Biochemist: The target is a DUF3211 domain-containing protein from the archaeal family Sulfolobaceae, and the binder is a nanobody.

The target sequence is: MMVEEELLKPGEAQLKEMQPYIFDLIDQLNSILVQNEDLLTQNGLARRISVTLSIMTLHRYNPDIFMKEVWDDVLQILEELKKIPQVANQLNDLLADIEKLNELKKQSGI

The starting nanobody is: EVQLLESGGGEVQPGGSLRLSCAASGFSVSESFMSWYRQAPGKQREWVSYILPIGYAEYAESVKGRFTISRDNAKNTLYLQMSSLRAEDTAVYYCAKSKPGGRDPKDESDMDVWGQGTLVTVKP

Structure prediction before any mutation:
């Protein structure tokens, strides 16, 4: 049964398409935190990542708010993670999600 | 209406244990930055612990290893399990909820809802 898709505003399809990537992004970042908890604590990042994950989780069902209010925090965390060699090689799946979400953001016009 | 109600305070001997409870209404503790603070007589209120929605927690150095913050999402209640209590732990204990958009769980100015407090007295 095909309902509701015919009433989507411009950009809404891209926002809905973001949803599974937002869920996966949260799962990937949480996995990185758990797998590297001691190292990230010693680098002063564990709190910052945990705060960002909490905010991502709060907005996980609203891609528009997520991309407008949370996305910069996510990108800053990514840049800090890249600076840690022991973690940098674990980022492939996270980067794939970020690339896809950036593409969808551009297409949505938000 | 958003409210926080603390309970579980009382008098205890040094080395004893207490569990404080903070019942919340009007919001979900599982989706909020939740904190415990305490205020000893004549002192400024100080941060004790926080827990984030994802379960990450931190503790003030003075209580680390002795206090445990937790929550029961089904009961919408925050807890502070206190063990190995010392005289310097005597204080009124408050639970607090971060304001929407708060980014610093240790910053008292980010807290927008406070309970009335519960007194913990550790006898000399």
């Amino acid at each position: 049964m095909m309902v509701e898709e015919e009433l989507l505003k411009p950009g809404e399809a891209q926002l809905k398409e973001m949803q599974p990537y937002i869920f996966d992004l949260i799962d990937q970042l949480n996995s990185i935190l758990v797998q590297n908890e001691d190292l990230l604590t010693q680098n002063g990042l564990a709190r910052r990542i945990s705060v960002t994950l909490s905010i991502m989780t709060l907005h996980r069902y609203n891609p528009d708010i997520f991309m407008k209010e949370v996305w910069d925090d996510v990108l800053q965390i990514l840049e800090e993670l890249k600076k840690i060699p022991q973690v940098a090689n674990q980022l492939n799946d996270l980067l794939a999600d970020i690339e896809k979400l950036n593409e969808l953001k551009k297409q949505s016009g938000i | 209406e958003v409210q926080l109600l603390e309970s579980g305070g009382g008098e205890v001997q040094p080395g004893g244990s207490l569990r404080l409870s903070c019942a919340a209404s009007g919001f979900s503790v599982s989706e909020s930055f939740m904190s415990w603070y305490r205020q000893a007589p004549g002192k400024q209120r100080e941060w004790v612990s926080y827990i984030l929605p994802i379960g990450y927690a931190e503790y003030a150095e003075s209580v680390k290893g002795r206090f445990t913050i937790s929550r029961d999402n089904a009961k919408n209640t925050l807890y502070l399990q206190m063990s190995s209590l010392r005289a310097e732990d005597t204080a009124v204990y408050y639970c607090a909820k971060s304001k929407p958009g708060g980014r610093d769980p240790k910053d008292e100015s980010d807290m927008d809802v406070w309970g009335q407090g519960t007194l913990v007295t550790v006898k000399p």

Where do they meet?

Structural biologist: On a helical surface of the target, where Ser50, Val51, Leu53, Ser54 and Ile55 form an uncharged patch, with charges supplied by Arg47, Glu69 and Asp73. All three CDR loops of the nanobody take part. Numbering is sequential along each chain and follows no antibody scheme. Every structure and outcome here is computed, and none has been confirmed by experiment.

Biochemist: The binder's Pro53, in CDR2, rests against target Ser54. What does Pro53→Ser do?

Structural biologist: Predicted affinity falls, and the variant has no reliable placement on the target. Proline restricts the backbone, so serine may loosen the loop as well as remove a nonpolar surface.

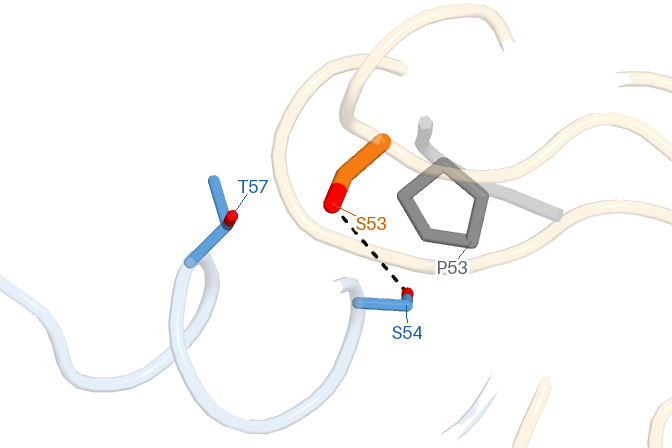
Pro53→Ser near target Ser54 and Thr57, with the old side chain in gray, the new one in orange and target residues in blue. Here and below, any dashes link polar atoms that lie close in one sampled model; the text follows the consensus of the predictions, so the two can differ.

Biochemist: Glu58 in CDR2 forms a salt bridge with target Arg47. How does Glu58→Asn fare?

Structural biologist: It is a poorer predicted binder, with an uncertain pose. Asparagine is shorter and neutral, so losing the charge pair is the likely cost.

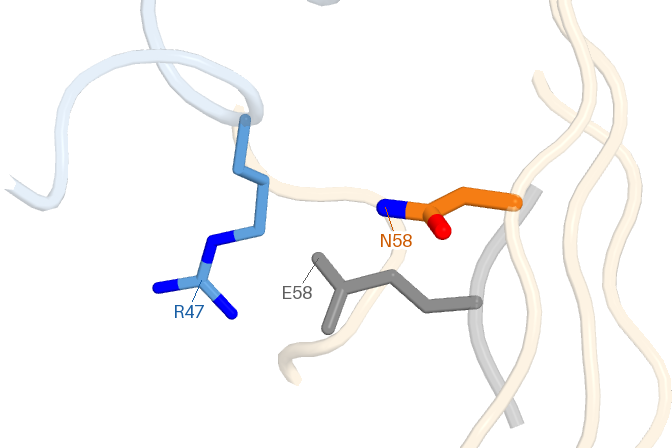
Glu58→Asn beside target Arg47.

Biochemist: And Glu58→Trp, exchanging that salt bridge partner for a large aromatic ring?

Structural biologist: The calculation disfavors it too, and gives no dependable contacts. Tryptophan can stack against arginine, but here bulk apparently does not replace the negative charge.

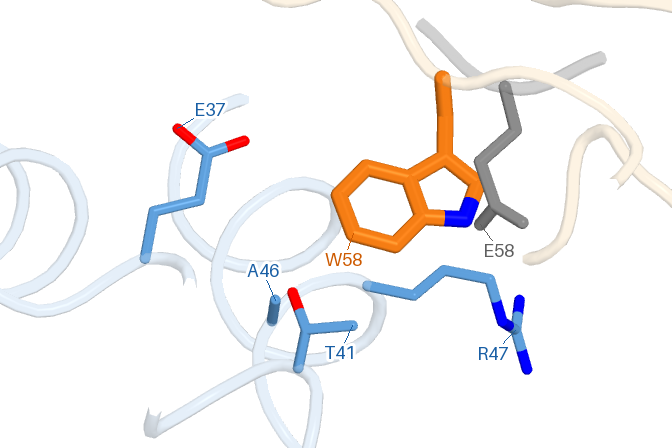
Glu58→Trp with target Glu37, Thr41, Ala46 and Arg47.

Biochemist: Leu52 in CDR2 lies against target Ser50 and Val51. What about Leu52→Ser?

Structural biologist: The modelled interaction gets weaker, so the starting design remains the current lead. No clear binding mode emerges, but a small polar side chain probably cannot cover the surface that leucine does.

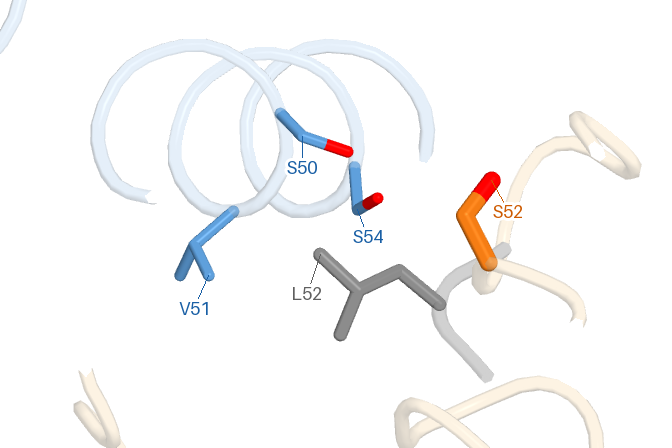
Leu52→Ser with target Ser50, Val51 and Ser54.

Biochemist: Ser28 in CDR1 makes no consistent contact with the target. What happens with Ser28→Thr?

Structural biologist: Predicted affinity rises, and this variant becomes the current lead. Thr28 has no regular partner either, but the backbone of binder Ile54 gains a hydrogen bond to target Ser54. The effect may be indirect, through loop shape; contacts at the mutated position do not explain it.

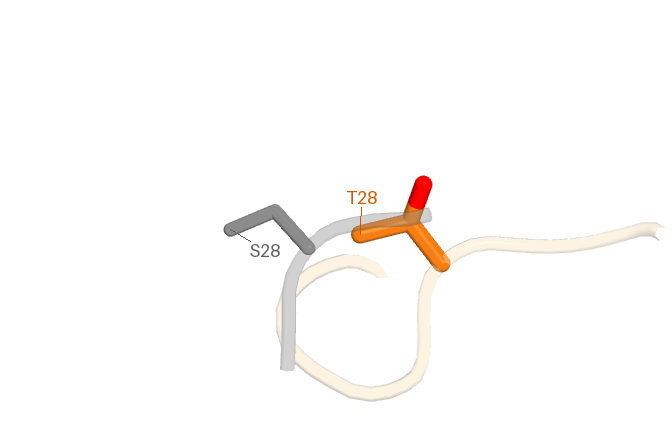
Ser28→Thr, with no target residue close enough to draw.

Biochemist: With Thr28 in place, how does Leu52→Thr do at the contact with target Ser50 and Val51?

Structural biologist: It is a much poorer predicted binder, and its position on the target is unresolved. Threonine is shorter than leucine, more polar and branched nearer the backbone, any of which could spoil the fit.

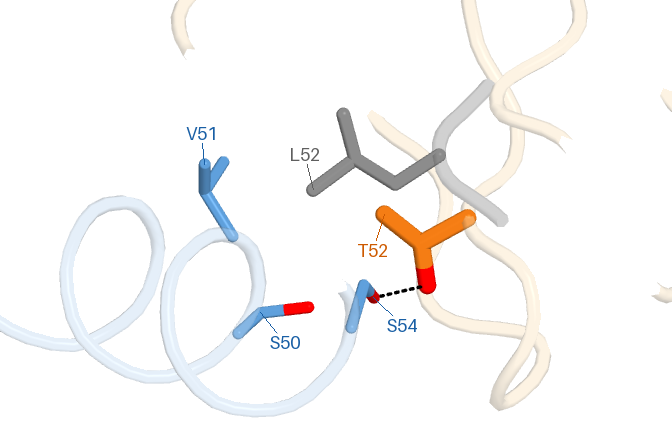
Leu52→Thr with target Ser50, Val51 and Ser54.

Biochemist: Arg103 in CDR3 touches target Ile55 and forms a salt bridge with Asp73. What does Arg103→Ile give?

Structural biologist: Predicted affinity falls sharply, leaving no trustworthy pose. Isoleucine might suit a nonpolar neighbor like target Ile55, but it cannot pair with Asp73, and that probably matters more.

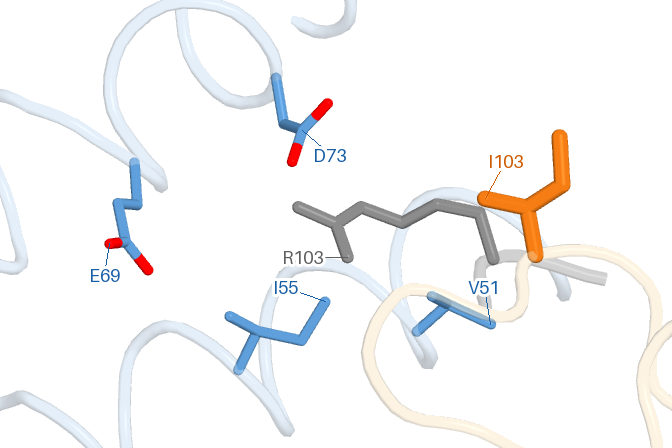
Arg103→Ile laid onto the earlier design's pose, with target Val51, Ile55, Glu69 and Asp73.

Biochemist: Tyr56 in CDR2 leans on target Arg47 and Ser50. What about Tyr56→Ser?

Structural biologist: The calculation strongly disfavors it and cannot place the binder with confidence. Serine keeps a hydroxyl but loses the ring, which suggests that tyrosine's reach and broad face are what count.

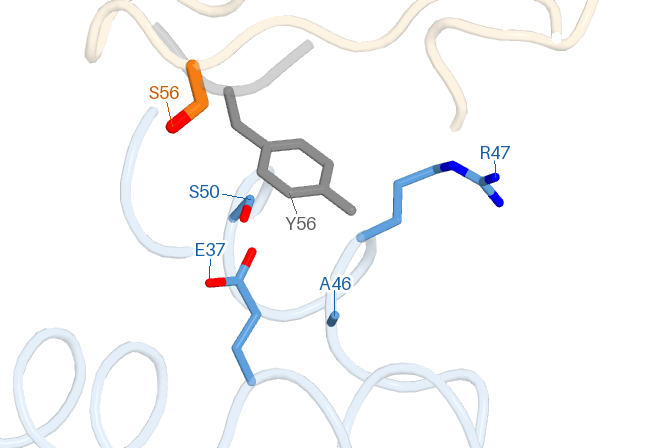
Tyr56→Ser with target Glu37, Ala46, Arg47 and Ser50.

Biochemist: Pro100 in CDR3 has no persistent partner on the target. How does Pro100→Tyr compare?

Structural biologist: It is a better predicted binder, so Tyr100 joins Thr28 in the current lead. The new ring sits against target His59. The larger side chain seems to extend the interface to a surface that proline leaves unused.

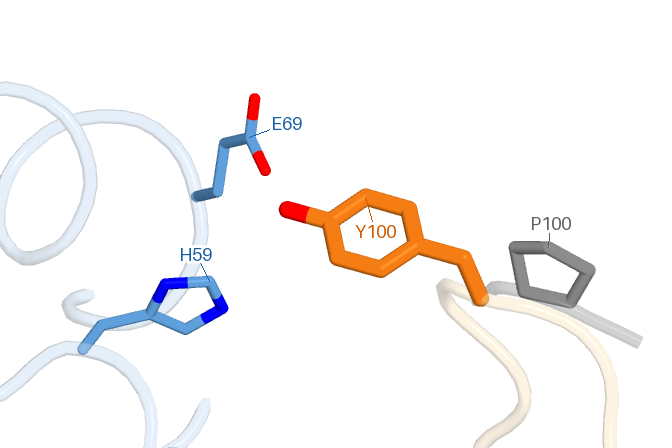
Pro100→Tyr with target His59 and Glu69.

Biochemist: In this lead, binder Arg103 hydrogen-bonds to the backbone of target Glu69, besides meeting Ile55 and Asp73. What does Arg103→Gln do?

Structural biologist: The modelled interaction gets much weaker, with no settled arrangement. Glutamine can donate hydrogen bonds, but it is shorter and uncharged, so polarity alone appears insufficient.

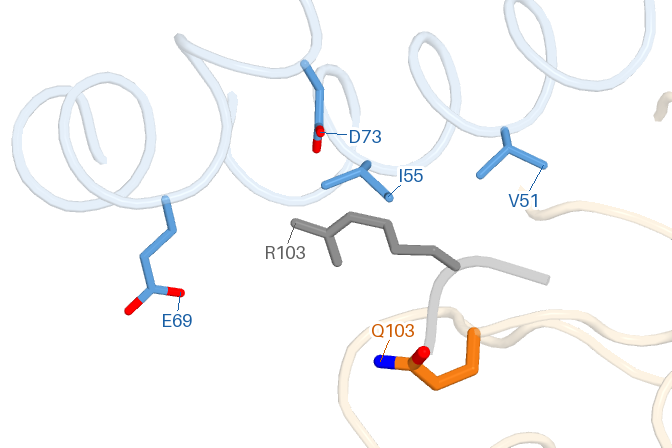
Arg103→Gln laid onto the earlier design's pose, with target Val51, Ile55, Glu69 and Asp73.

Biochemist: Lys106 in CDR3 sits close to target Arg47, which is also positive. What about Lys106→Ile?

Structural biologist: Predicted affinity rises greatly, and Ile106 is carried forward in the current lead. It packs against target Arg47, while binder Tyr100 gains a hydrogen bond to target Glu69. The mutation probably relieves repulsion and offers a nonpolar surface to arginine's long side chain, though this variant cannot separate those contributions.

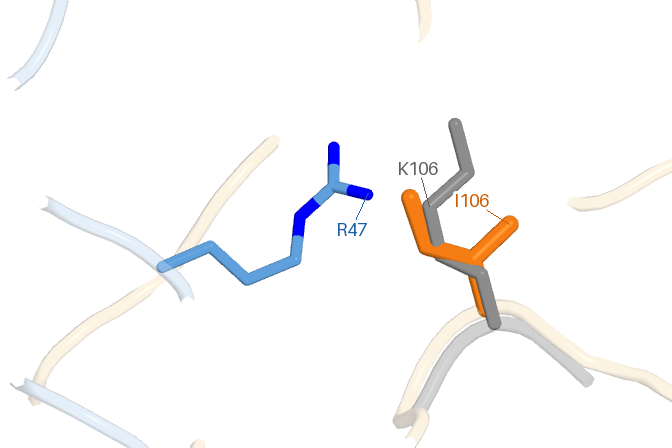
Lys106→Ile beside target Arg47.

Biochemist: How does Arg103→Leu fare, at the binder position that meets target Ile55, Glu69 and Asp73?

Structural biologist: It is predicted to destabilize the complex severely, and the pose is too uncertain to read. Leucine's side chain can make neither the salt bridge nor the hydrogen bond, which plausibly accounts for the loss.

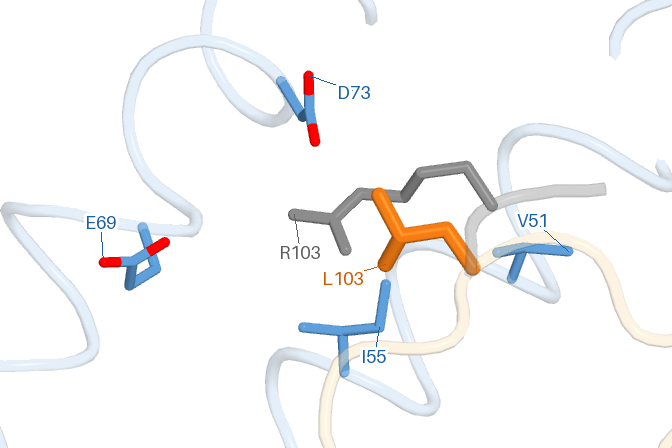
Arg103→Leu with target Val51, Ile55, Glu69 and Asp73.

Biochemist: Leu52→Ile changes only the branching of the side chain against target Ser50 and Val51. What is the result?

Structural biologist: It is a far poorer predicted binder. Ile52 keeps target Ser50 but touches Leu53 instead of Val51. Contacts that the current lead makes elsewhere also disappear: binder Glu31 with target Leu58, binder Phe33 with target Ile55, and binder Tyr56 with target Ala46. Leucine's particular shape, beyond its hydrophobicity, seems to help seat both CDR1 and CDR2.

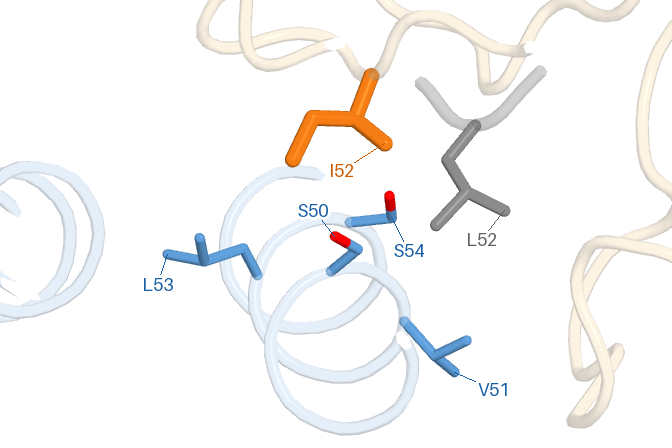
Leu52→Ile with target Ser50, Val51, Leu53 and Ser54.

Biochemist: Binder Ile106 rests on target Arg47. What happens when Ile106→Glu puts a negative charge there?

Structural biologist: Predicted affinity falls steeply, and no convincing pose is found. Opposite charges might be expected to attract, so I can only infer that glutamate fits poorly or costs too much to strip of water.

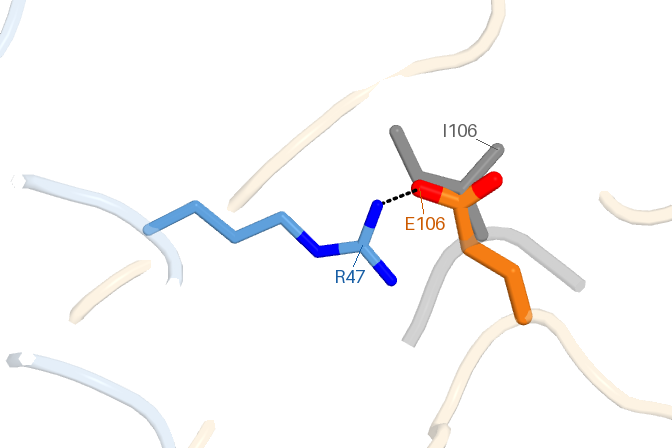
Ile106→Glu beside target Arg47.

Biochemist: Ile54 in CDR2 touches target Ser50, Leu53 and Ser54. And Ile54→Met?

Structural biologist: The calculation heavily disfavors it. Methionine keeps target Leu53 and Ser54 but loses Ser50, and binder Tyr56 loses target Ala46. A compact, branched side chain probably fits this helix face better than a flexible, linear one.

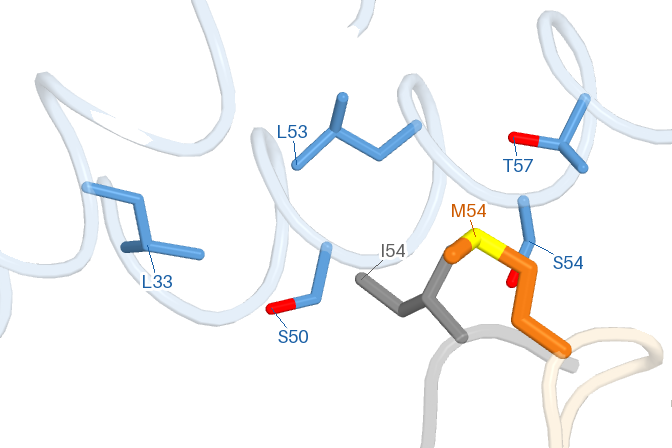
Ile54→Met with target Leu33, Ser50, Leu53, Ser54 and Thr57.

Biochemist: Binder Leu52 still contacts target Ser50 and Val51. What does Leu52→Thr do now that the lead carries Tyr100 and Ile106?

Structural biologist: The modelled interaction again gets much weaker. This time the contacts can be read: Thr52 hydrogen-bonds to target Ser54 in place of leucine's packing. Binder Ile54 trades target Ser50 for Thr57, binder Tyr56 loses target Ala46, and binder Pro105 loses target Arg47. The new hydrogen bond apparently cannot pay for the disturbed fit around it.

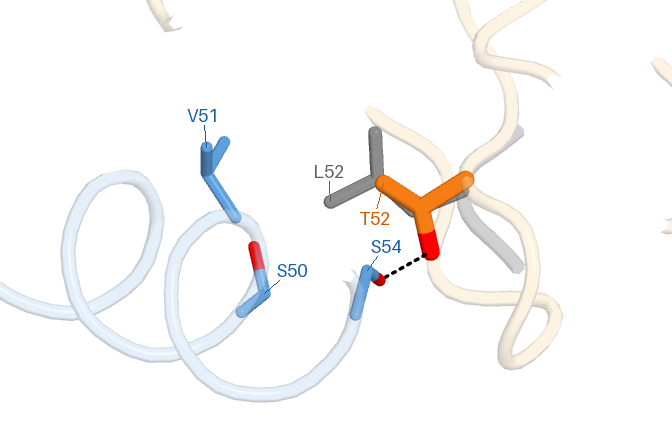
Leu52→Thr beside target Ser50, Val51 and Ser54.

Biochemist: What about Arg103→Trp, offering another large side chain to target Ile55, Glu69 and Asp73?

Structural biologist: It is a much poorer predicted binder, without a well-defined pose. Taken with isoleucine, glutamine and leucine, it suggests that this position needs arginine's combination of reach, positive charge and hydrogen-bond donors.

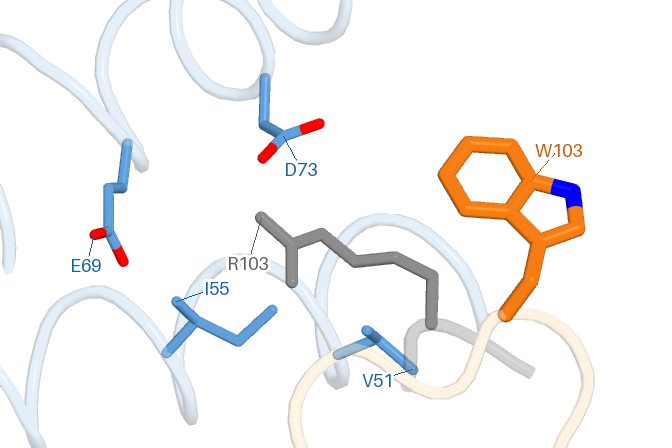
Arg103→Trp laid onto the earlier design's pose, with target Val51, Ile55, Glu69 and Asp73.

Biochemist: And Ile106→Asp, placing a shorter acid where isoleucine lies against target Arg47?

Structural biologist: Predicted affinity falls, though less than with glutamate. Asp106 does form a salt bridge with target Arg47, and binder Arg103 gains contact with target Val51. However, binder Pro105 loses target Arg47 and Val51, and binder Tyr56 loses target Ala46. The lost packing seems to outweigh the charge pair, so Ile106 stays.

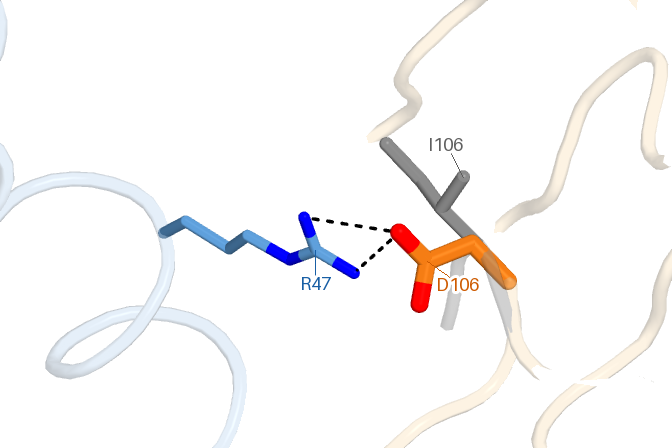
Ile106→Asp beside target Arg47.

Biochemist: Which design comes out best overall?

Structural biologist: The one carrying Ser28→Thr, Pro100→Tyr and Lys106→Ile. It is a far better predicted binder than the start, although confidence in its modelled interface is only moderate.

Its sequence is: EVQLLESGGGEVQPGGSLRLSCAASGFTVSESFMSWYRQAPGKQREWVSYILPIGYAEYAESVKGRFTISRDNAKNTLYLQMSSLRAEDTAVYYCAKSKYGGRDPIDESDMDVWGQGTLVTVKP

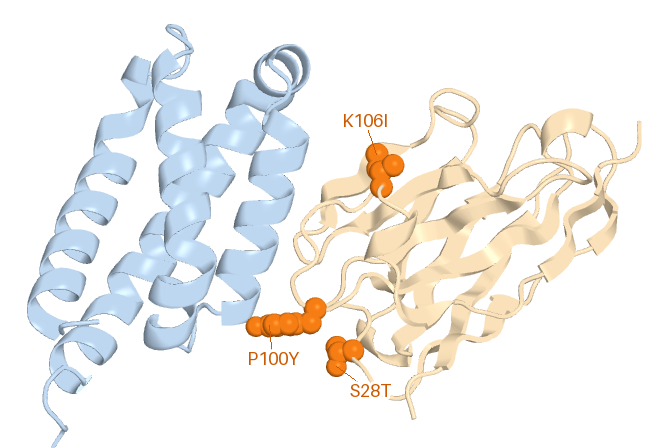
The whole final complex, with the target in pale blue, the binder in pale orange and the side chains that differ from the start as orange spheres.

Biochemist: So what does this target want from a binder?

Structural biologist: The predictions favor closely fitted packing from CDR2, with Leu52, Pro53 and Ile54 over the target helix around Ser50 to Ser54, and the ring of Tyr56 against target Ala46, Arg47 and Ser50. Binder Glu31, Phe33 and Pro105 add packing, though no variant tests them directly.

They also favor specific charge pairs: binder Glu58 with target Arg47, and especially binder Arg103 with target Asp73. At binder position 106, nonpolar isoleucine is preferred to lysine or either acid. Tyrosine at position 100 extends the interface to target His59 and Glu69, and threonine is favored at position 28 for reasons that remain unclear.

The calculations argue against placing a positive charge beside target Arg47, replacing binder Arg103 or Glu58, or shrinking the CDR2 packing residues to small polar ones. Even conservative hydrophobic swaps at binder positions 52 and 54 are strongly disfavored, and a new hydrogen bond or salt bridge need not raise predicted affinity when the surrounding packing is lost.